# Designing a nanobody against a fungal thioredoxin

A tryptophan sits just ahead of the two active-site cysteines in thioredoxin, a small redox protein. Our target is a thioredoxin from Pezizomycotina, and our binder is a nanobody modelled against the surface around that tryptophan.

Target: MASSGVHNLQAHNSKADFDSARAETGTLMVVDFFATWCGPCKAIAPQVVKMSSTYPSARFYKIDVDEVPEVAQELSIRAMPTFVLFKDGQEVATVVGANPTALEAAIKQHV

Starting nanobody: QVQLQESGGGLVQAGGSLRLSCAASGNNFSLYSQGWYRQAPGKEREFVAAILWNGFTYYADSVKGRFTISRDNAKNTVYLQMNSLKPEDTAVYYCASRGTRYWGQGTQVTVSS

Folding the sequences together gives this model.
């Protein structure tokens, strides 16, 4: 739930793991694109963990853009943090910046 | 797998300028973020600046407006232009690639008053 609520994708097969997670159907996938040097990314992280508990039917992941640059580039991530929401393999929303109100609204809409 | 070599450090008077360079070897430089960190004696290494593969830049608050990070993908090189230097900028400066996955050896910058 909490430690498994926000799944951290790592290098070594991280694109494969991302593609596999994105392909799962039936539930919302929330992906937090972050960097370890990004202050706003650190600031919003506790709120994202809380959201993972509030919306347990959604799957929450985080991706360090420096560990998995190929996924961040494929999705044209330009600023951190960026949240991309997927359902049934399709991007359904994007929230740019550390905006927990906007993120939670997007999650509610698609969960 | 990636090797990084900093250059351009030295002694400079407050108010002066220096340009640091970091030459990278290995593949995929153009695909990675590049960055600069610094460490003063007795302090933890701290973030200074980063530049993403798409050219977007980030700076620590303490250096905004004074430092500029840039990259030249053809030369596999990242730069840090440091202007309006202060004694508080004195540190060993480290180049980093792909976040903090790869580090250089460091170059000393000393700013005298």
């Amino acid at each position: 739930m909490a430690s498994s609520g926000v799944h951290n994708l790592q290098a070594h097969n991280s694109k494969a793991d991302f593609d596999s997670a994105r392909a799962e159907t039936g539930t919302l996938m929330v992906v937090d694109f972050f960097a370890t040097w990004c202050g706003p990314c650190k600031a919003i992280a506790p709120q994202v963990v809380k959201m993972s508990s509030t919306y347990p039917s959604a799957r929450f992941y985080k991706i360090d853009v420096d560990e998995v640059p190929e996924v961040a580039q494929e999705l044209s991530i330009r600023a951190m943090p960026t949240f991309v929401l997927f359902k049934d393999g399709q991007e359904v929303a994007t929230v740019v910046g550390a905006n927990p109100t906007a993120l939670e609204a997007a999650i509610k809409q698609h969960v | 797998q990636v090797q990084l070599q900093e250059s351009g450090g030295g002694l400079v008077q407050a108010g002066g300028s220096l340009r640091l360079s970091c030459a990278a070897s290995g593949n995929n430089f153009s695909l990675y973020s590049q960055g600069w960190y610094r460490q003063a004696p007795g302090k933890e290494r701290e973030f200074v600046a980063a530049i993403l593969w798409n050219g977007f830049t980030y700076y620590a608050d303490s250096v905004k407006g004074r430092f500029t990070i840039s990259r030249d993908n053809a030369k596999n090189t990242v730069y840090l232009q440091m202007n309006s230097l202060k004694p508080e900028d004195t540190a060993v400066y480290y180049c980093a690639s792909r976040g903090t996955r790869y580090w250089g050896q460091g170059t000393q910058v000393t700013v005298s008053s």

Every structure and binding effect here, however believable, is computed rather than measured. Numbering runs sequentially along each chain, without an antibody scheme. Each step makes two binder mutations in the template, meaning the best design so far.

## Step 1: Y to L at position 32, S to R at position 33

Does binding go down after these CDR1 mutations?

Prediction: Yes, sharply. In the template, binder Y32 rests against target P69, and binder S33 hydrogen-bonds to target D66. The variant has no reliable placement. Arginine could pair with aspartate, but may be too long for a serine's space.

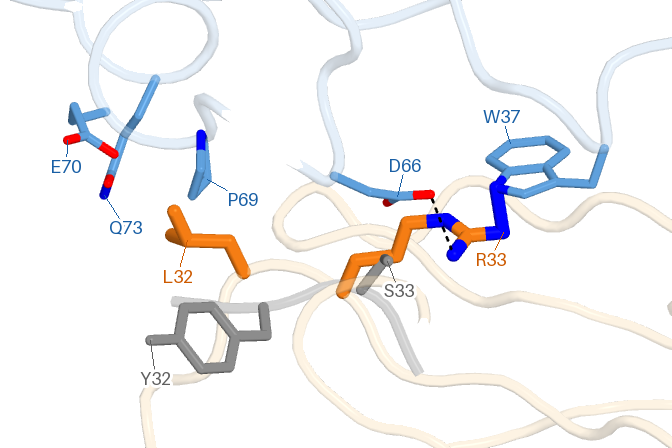
S33R and Y32L near target W37, D66 and P69, with old side chains gray, new ones orange and target residues blue. In every panel, a dashed line is a polar contact in that particular model; a bond that most other predictions lack is treated as absent in the text.

## Step 2: Y to P at position 58, R to K at position 98

What do these mutations do to the interaction?

Prediction: They loosen it greatly, leaving the pose uncertain. Binder Y58, in CDR2, lies against target W37 and M80 and hydrogen-bonds to the M80 backbone. Binder R98, in CDR3, bonds to the backbone of target D66 and E67. Proline may distort the strand, while lysine keeps the charge without arginine's branched hydrogen-bonding group.

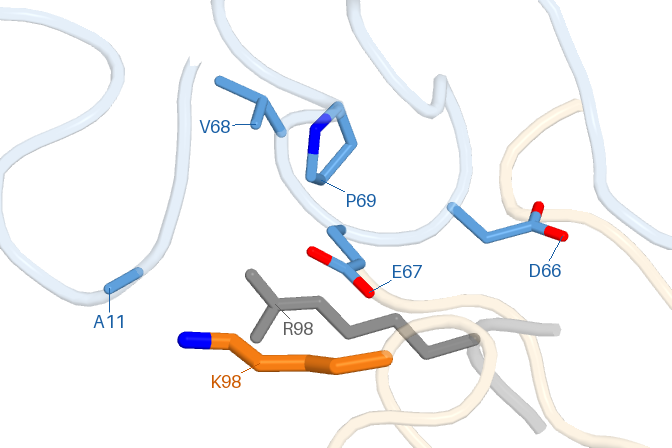
R98K beside target D66, E67 and P69.

## Step 3: S to N at position 33, L to I at position 52

What is the net effect of these mutations on binding?

Prediction: A large loss, with no dependable pose. Binder L52, in CDR2, touches target W37 and M80. Isoleucine is equally hydrophobic but branches nearer the backbone, and asparagine is bulkier than the serine facing target D66. Either could spoil a close fit.

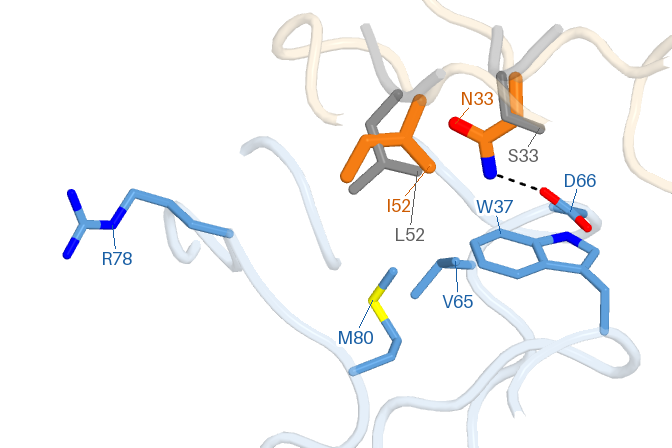
L52I and S33N near target W37, D66 and M80.

## Step 4: L to Y at position 52, R to F at position 98

Does binding fall with these two aromatic residues?

Prediction: Yes, steeply, and the model cannot settle on a pose. Phenylalanine cannot make binder R98's side-chain hydrogen bonds, and tyrosine may crowd target W37 and M80.

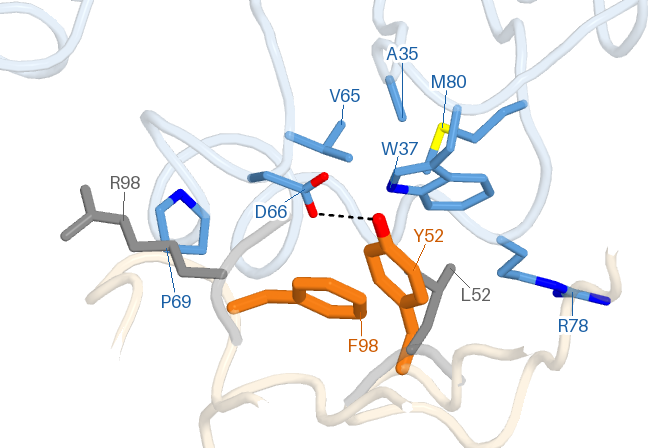
L52Y and R98F near target W37, D66 and M80.

## Step 5: L to R at position 52, Y to G at position 58

How does this CDR2 pair affect the interaction?

Prediction: It loosens it severely, and the placement becomes unreliable. Both original side chains cover target W37 and M80. The variant probably brings a charge to that nonpolar patch while stripping away a ring.

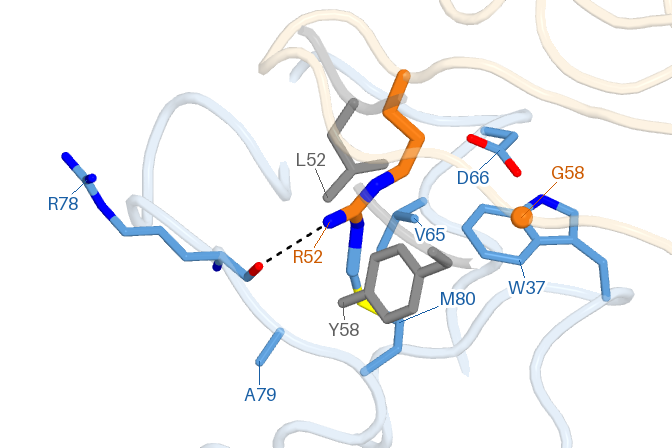
L52R and Y58G near target W37 and M80.

## Step 6: A to L at position 50, N to D at position 54

What is the net effect of these CDR2 mutations?

Prediction: A heavy loss, without a trustworthy pose. Binder A50 sits against target W37, where leucine may not fit. Binder N54 only grazes target I77 and R78, so it seems the less likely cause.

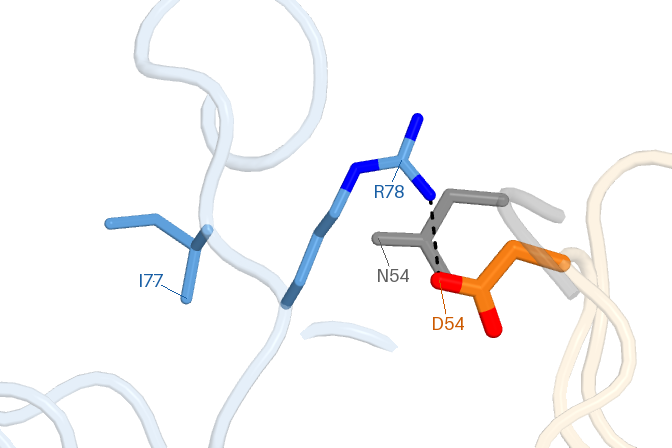
N54D beside target I77 and R78.

## Step 7: L to I at position 52, R to T at position 98

Does binding drop after these mutations?

Prediction: Yes, a long way, and the pose is unresolved. Threonine is probably too short to reach the backbone of target D66 and E67. Isoleucine again replaces the leucine facing target W37 and M80, but its own effect remains unseparated.

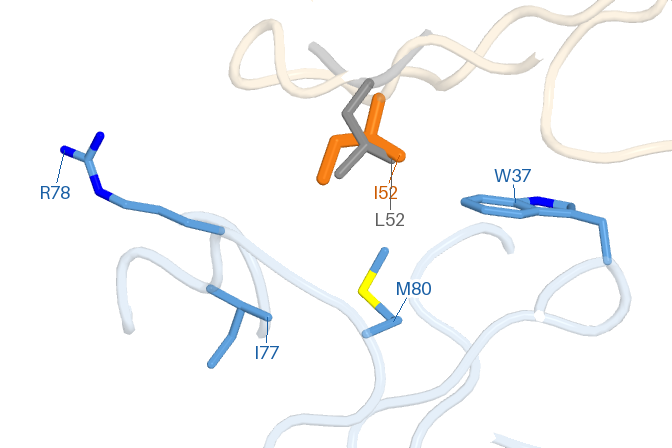
L52I among target W37, R78 and M80.

## Step 8: N to D at position 54, Y to F at position 58

What does this pair do to the interaction?

Prediction: It loosens it. Binder D54 gains a salt bridge to target R78. Binder F58 still contacts target W37 and M80 but, lacking a hydroxyl, loses the backbone hydrogen bond. Binder R98 also loses its hold on target D66 and E67. A pose survives with D54, which points toward L50 as the main problem in step 6.

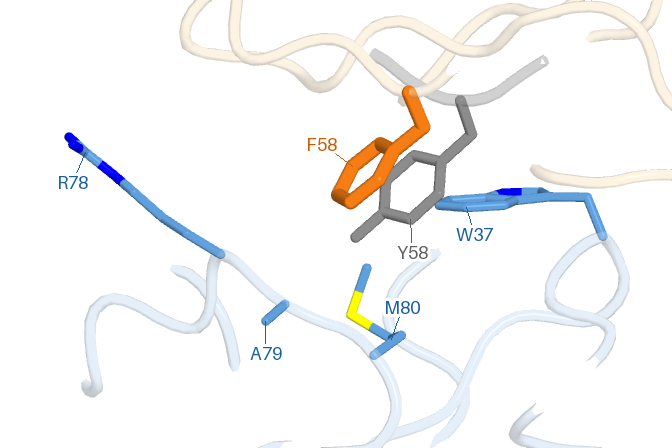
Y58F near target W37, A79 and M80.

## Step 9: L to D at position 31, Y to F at position 58

What is the net effect on binding here?

Prediction: A loss. Binder L31, in CDR1, hydrogen-bonds through its backbone to target Q73, whereas D31 only brushes target P69 and Q73. Binder F58 adds contact with target A79 but again lacks the bond to M80. Keeping this ring without its hydroxyl may be a poor trade.

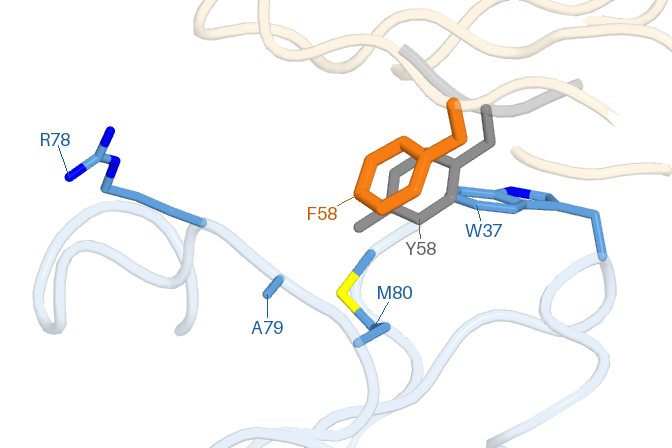
Y58F beside target W37, R78, A79 and M80.

## Step 10: L to T at position 52, R to L at position 98

Does binding decline with these mutations?

Prediction: Yes, drastically, and no convincing pose emerges. Threonine offers target W37 and M80 less nonpolar surface, and leucine's side chain cannot hydrogen-bond to target D66 or E67. Either loss could explain the result.

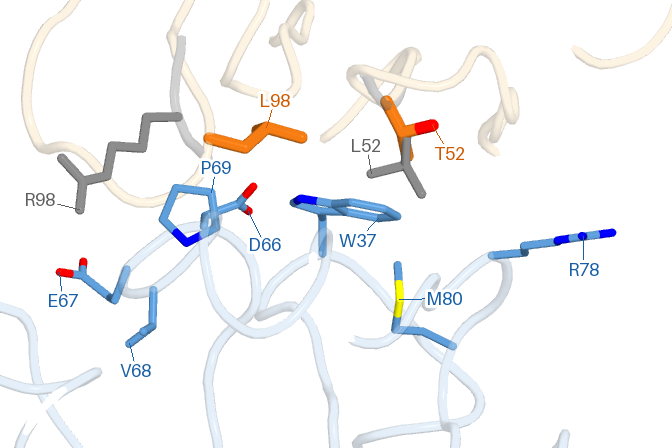
R98L and L52T laid onto the template's pose, near target W37, D66, E67 and M80.

## Step 11: N to I at position 54, Y to S at position 58

How does the interaction respond to these mutations?

Prediction: It tightens greatly, and this variant becomes the template. Binder I54 lies against target R78, which asparagine hardly reached. Binder S58 gives up target M80 but keeps touching W37 and hydrogen-bonds to its backbone, so the bond to M80 appears replaceable.

Binder L31, W53 and F56 also gain contact with target Q73, P69 and W37, respectively. The loops may be settling closer, though neither mutation can take sole credit.

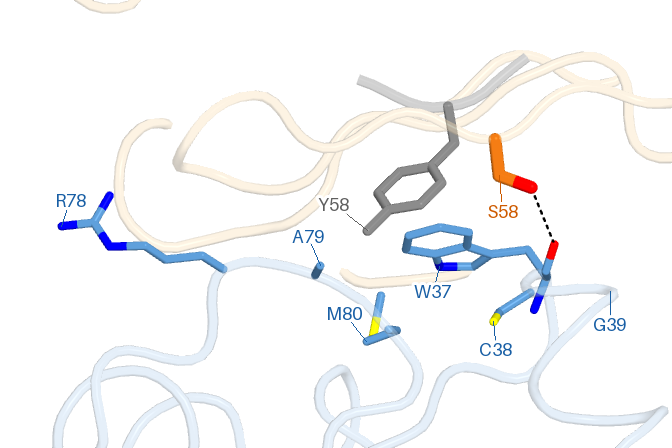
Y58S near target W37, G39 and M80.

## Step 12: A to V at position 50, F to S at position 56

What is the net effect of these CDR2 mutations on the new template?

Prediction: A large loss. Binder V50 still touches target W37. Binder S56 gains a hydrogen bond to the target R78 backbone but forfeits phenylalanine's contacts with W37, A79 and M80. Binder S58 also loses target W37, and binder W53 loses target P69. One polar bond seems a poor substitute for a ring, and valine's bulk may contribute.

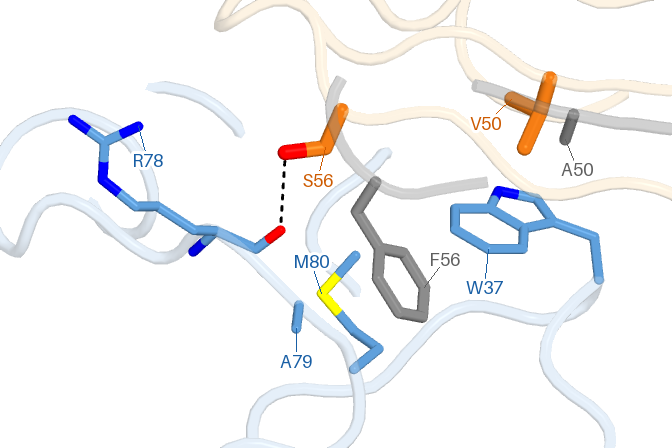
F56S and A50V near target W37, R78, A79 and M80.

## Step 13: L to M at position 31, I to S at position 54

Does binding go down after these mutations?

Prediction: No, it goes up, and both mutations join the template. Binder M31 keeps the backbone bond to target Q73, although the close packing there is lost. Binder S54 stays against target R78 and adds a hydrogen bond to its backbone, while binder W53 gains one to the target I77 backbone. These new bonds plausibly explain the gain.

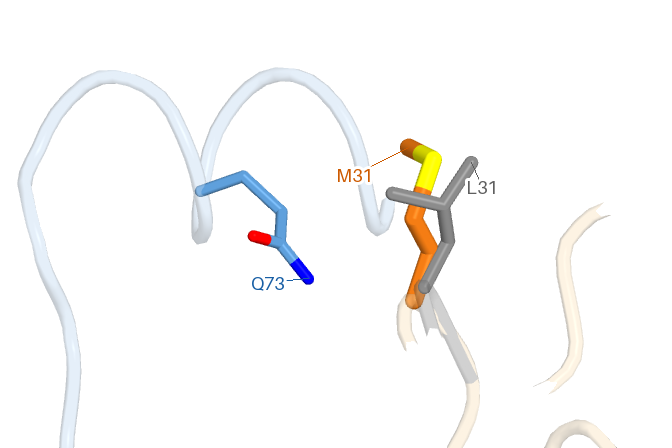
L31M beside target Q73.

## Step 14: Y to K at position 32, R to H at position 98

What do these mutations do to the interaction?

Prediction: They loosen it greatly. Binder Y32 and R98 both press on target P69 in the template. Now K32 only skims target P69 and Q73, and the shorter H98 scarcely reaches target D66, losing arginine's backbone bonds. The salt bridge from binder R101 to target E67 disappears too, suggesting that this side of the interface comes loose.

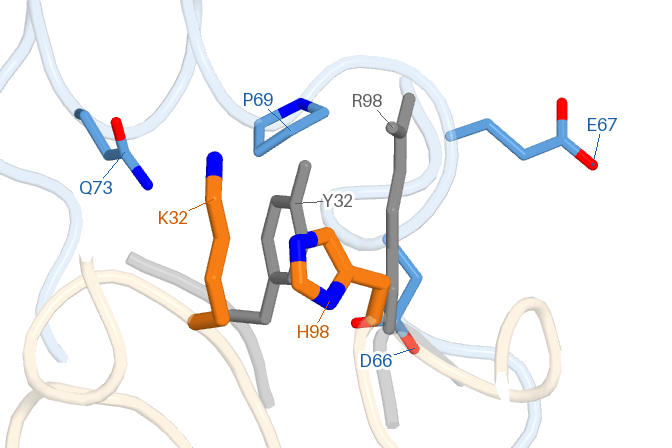
R98H and Y32K near target D66, E67, P69 and Q73.

## Step 15: L to R at position 52, F to W at position 56

What is the net effect of these larger side chains?

Prediction: A severe loss, with the pose in doubt. Binder L52 now touches target W37, R78 and M80, so arginine could meet both a nonpolar patch and a like charge. Tryptophan enlarges the ring facing target W37, A79 and M80, and its share is unclear from this pair.

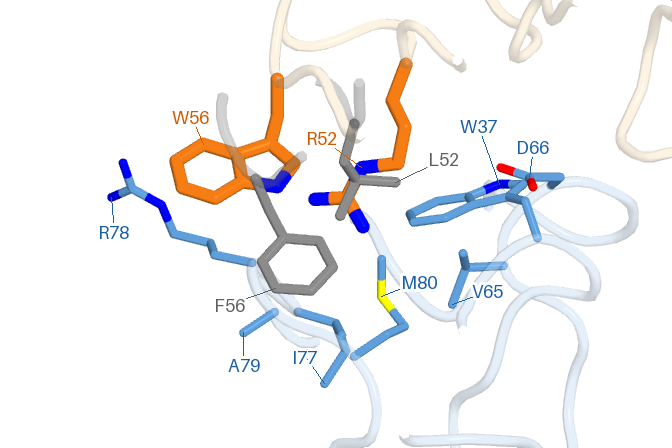
L52R and F56W near target W37, R78 and M80.

## Step 16: F to W at position 56, S to D at position 58

Does binding weaken with this pair?

Prediction: No, it strengthens, and the variant becomes the template. Binder W56 keeps the contacts with target W37, A79 and M80 and extends to C38. Binder D58 stays against target W37, but its hydrogen bond moves from that residue's backbone to G39's. A carboxylate suits the start of a helix, where backbone NH groups are exposed. Either mutation may drive the gain, and W56's fit here implicates R52 in step 15.

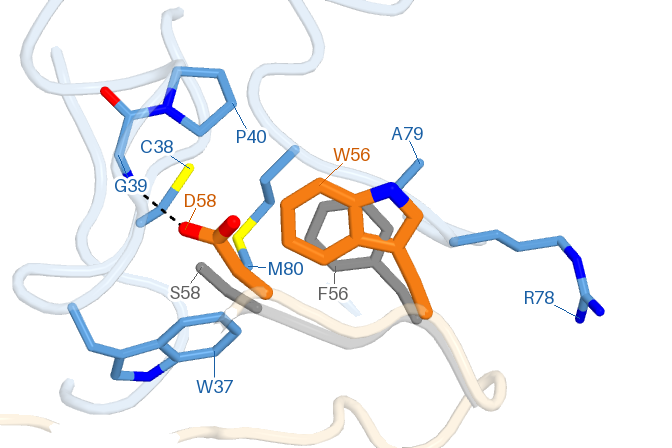
F56W and S58D near target W37, C38, G39 and M80.

## What this target wants

The best design comes from step 16 and is predicted to bind far better than the start. It carries M31, S54, W56 and D58.

Final nanobody: QVQLQESGGGLVQAGGSLRLSCAASGNNFSMYSQGWYRQAPGKEREFVAAILWSGWTDYADSVKGRFTISRDNAKNTVYLQMNSLKPEDTAVYYCASRGTRYWGQGTQVTVSS

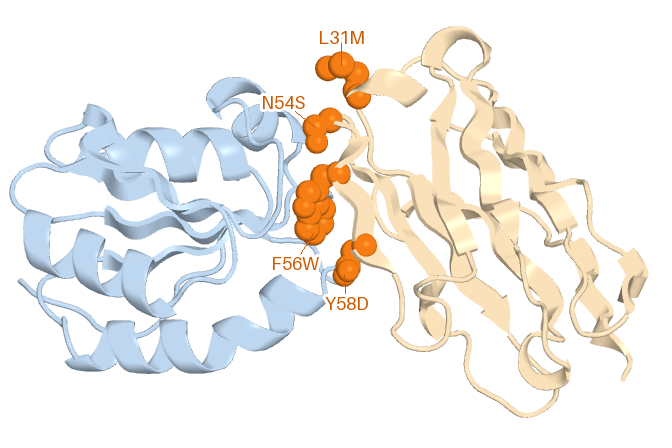
The final complex, target pale blue and binder pale orange, with side chains that differ from the start as orange spheres.

The predictions favor surrounding target W37 with binder S33, framework F47, a small A50, a large aromatic at 56 and a short hydrogen-bonding residue at 58. Binder L52 and W56 cover target M80, while binder W53, never mutated, spans target V65, P69, A72 and Q73.

They also favor bonds to the target's backbone: binder W53 to I77, S54 to R78, D58 to G39, and R98 to D66 and E67. Binder S33, G99 and R101 further engage that acidic pair, with binder Y32 on target P69 and binder M31 bonded to target Q73.

The models argue against replacing binder Y32, L52 or R98, enlarging S33 or A50, shrinking the ring at 56, or placing phenylalanine, proline or glycine at 58. Because all mutations come in pairs, these preferences remain inferences, best supported at positions 52 and 98, where every substitution accompanies a large predicted loss.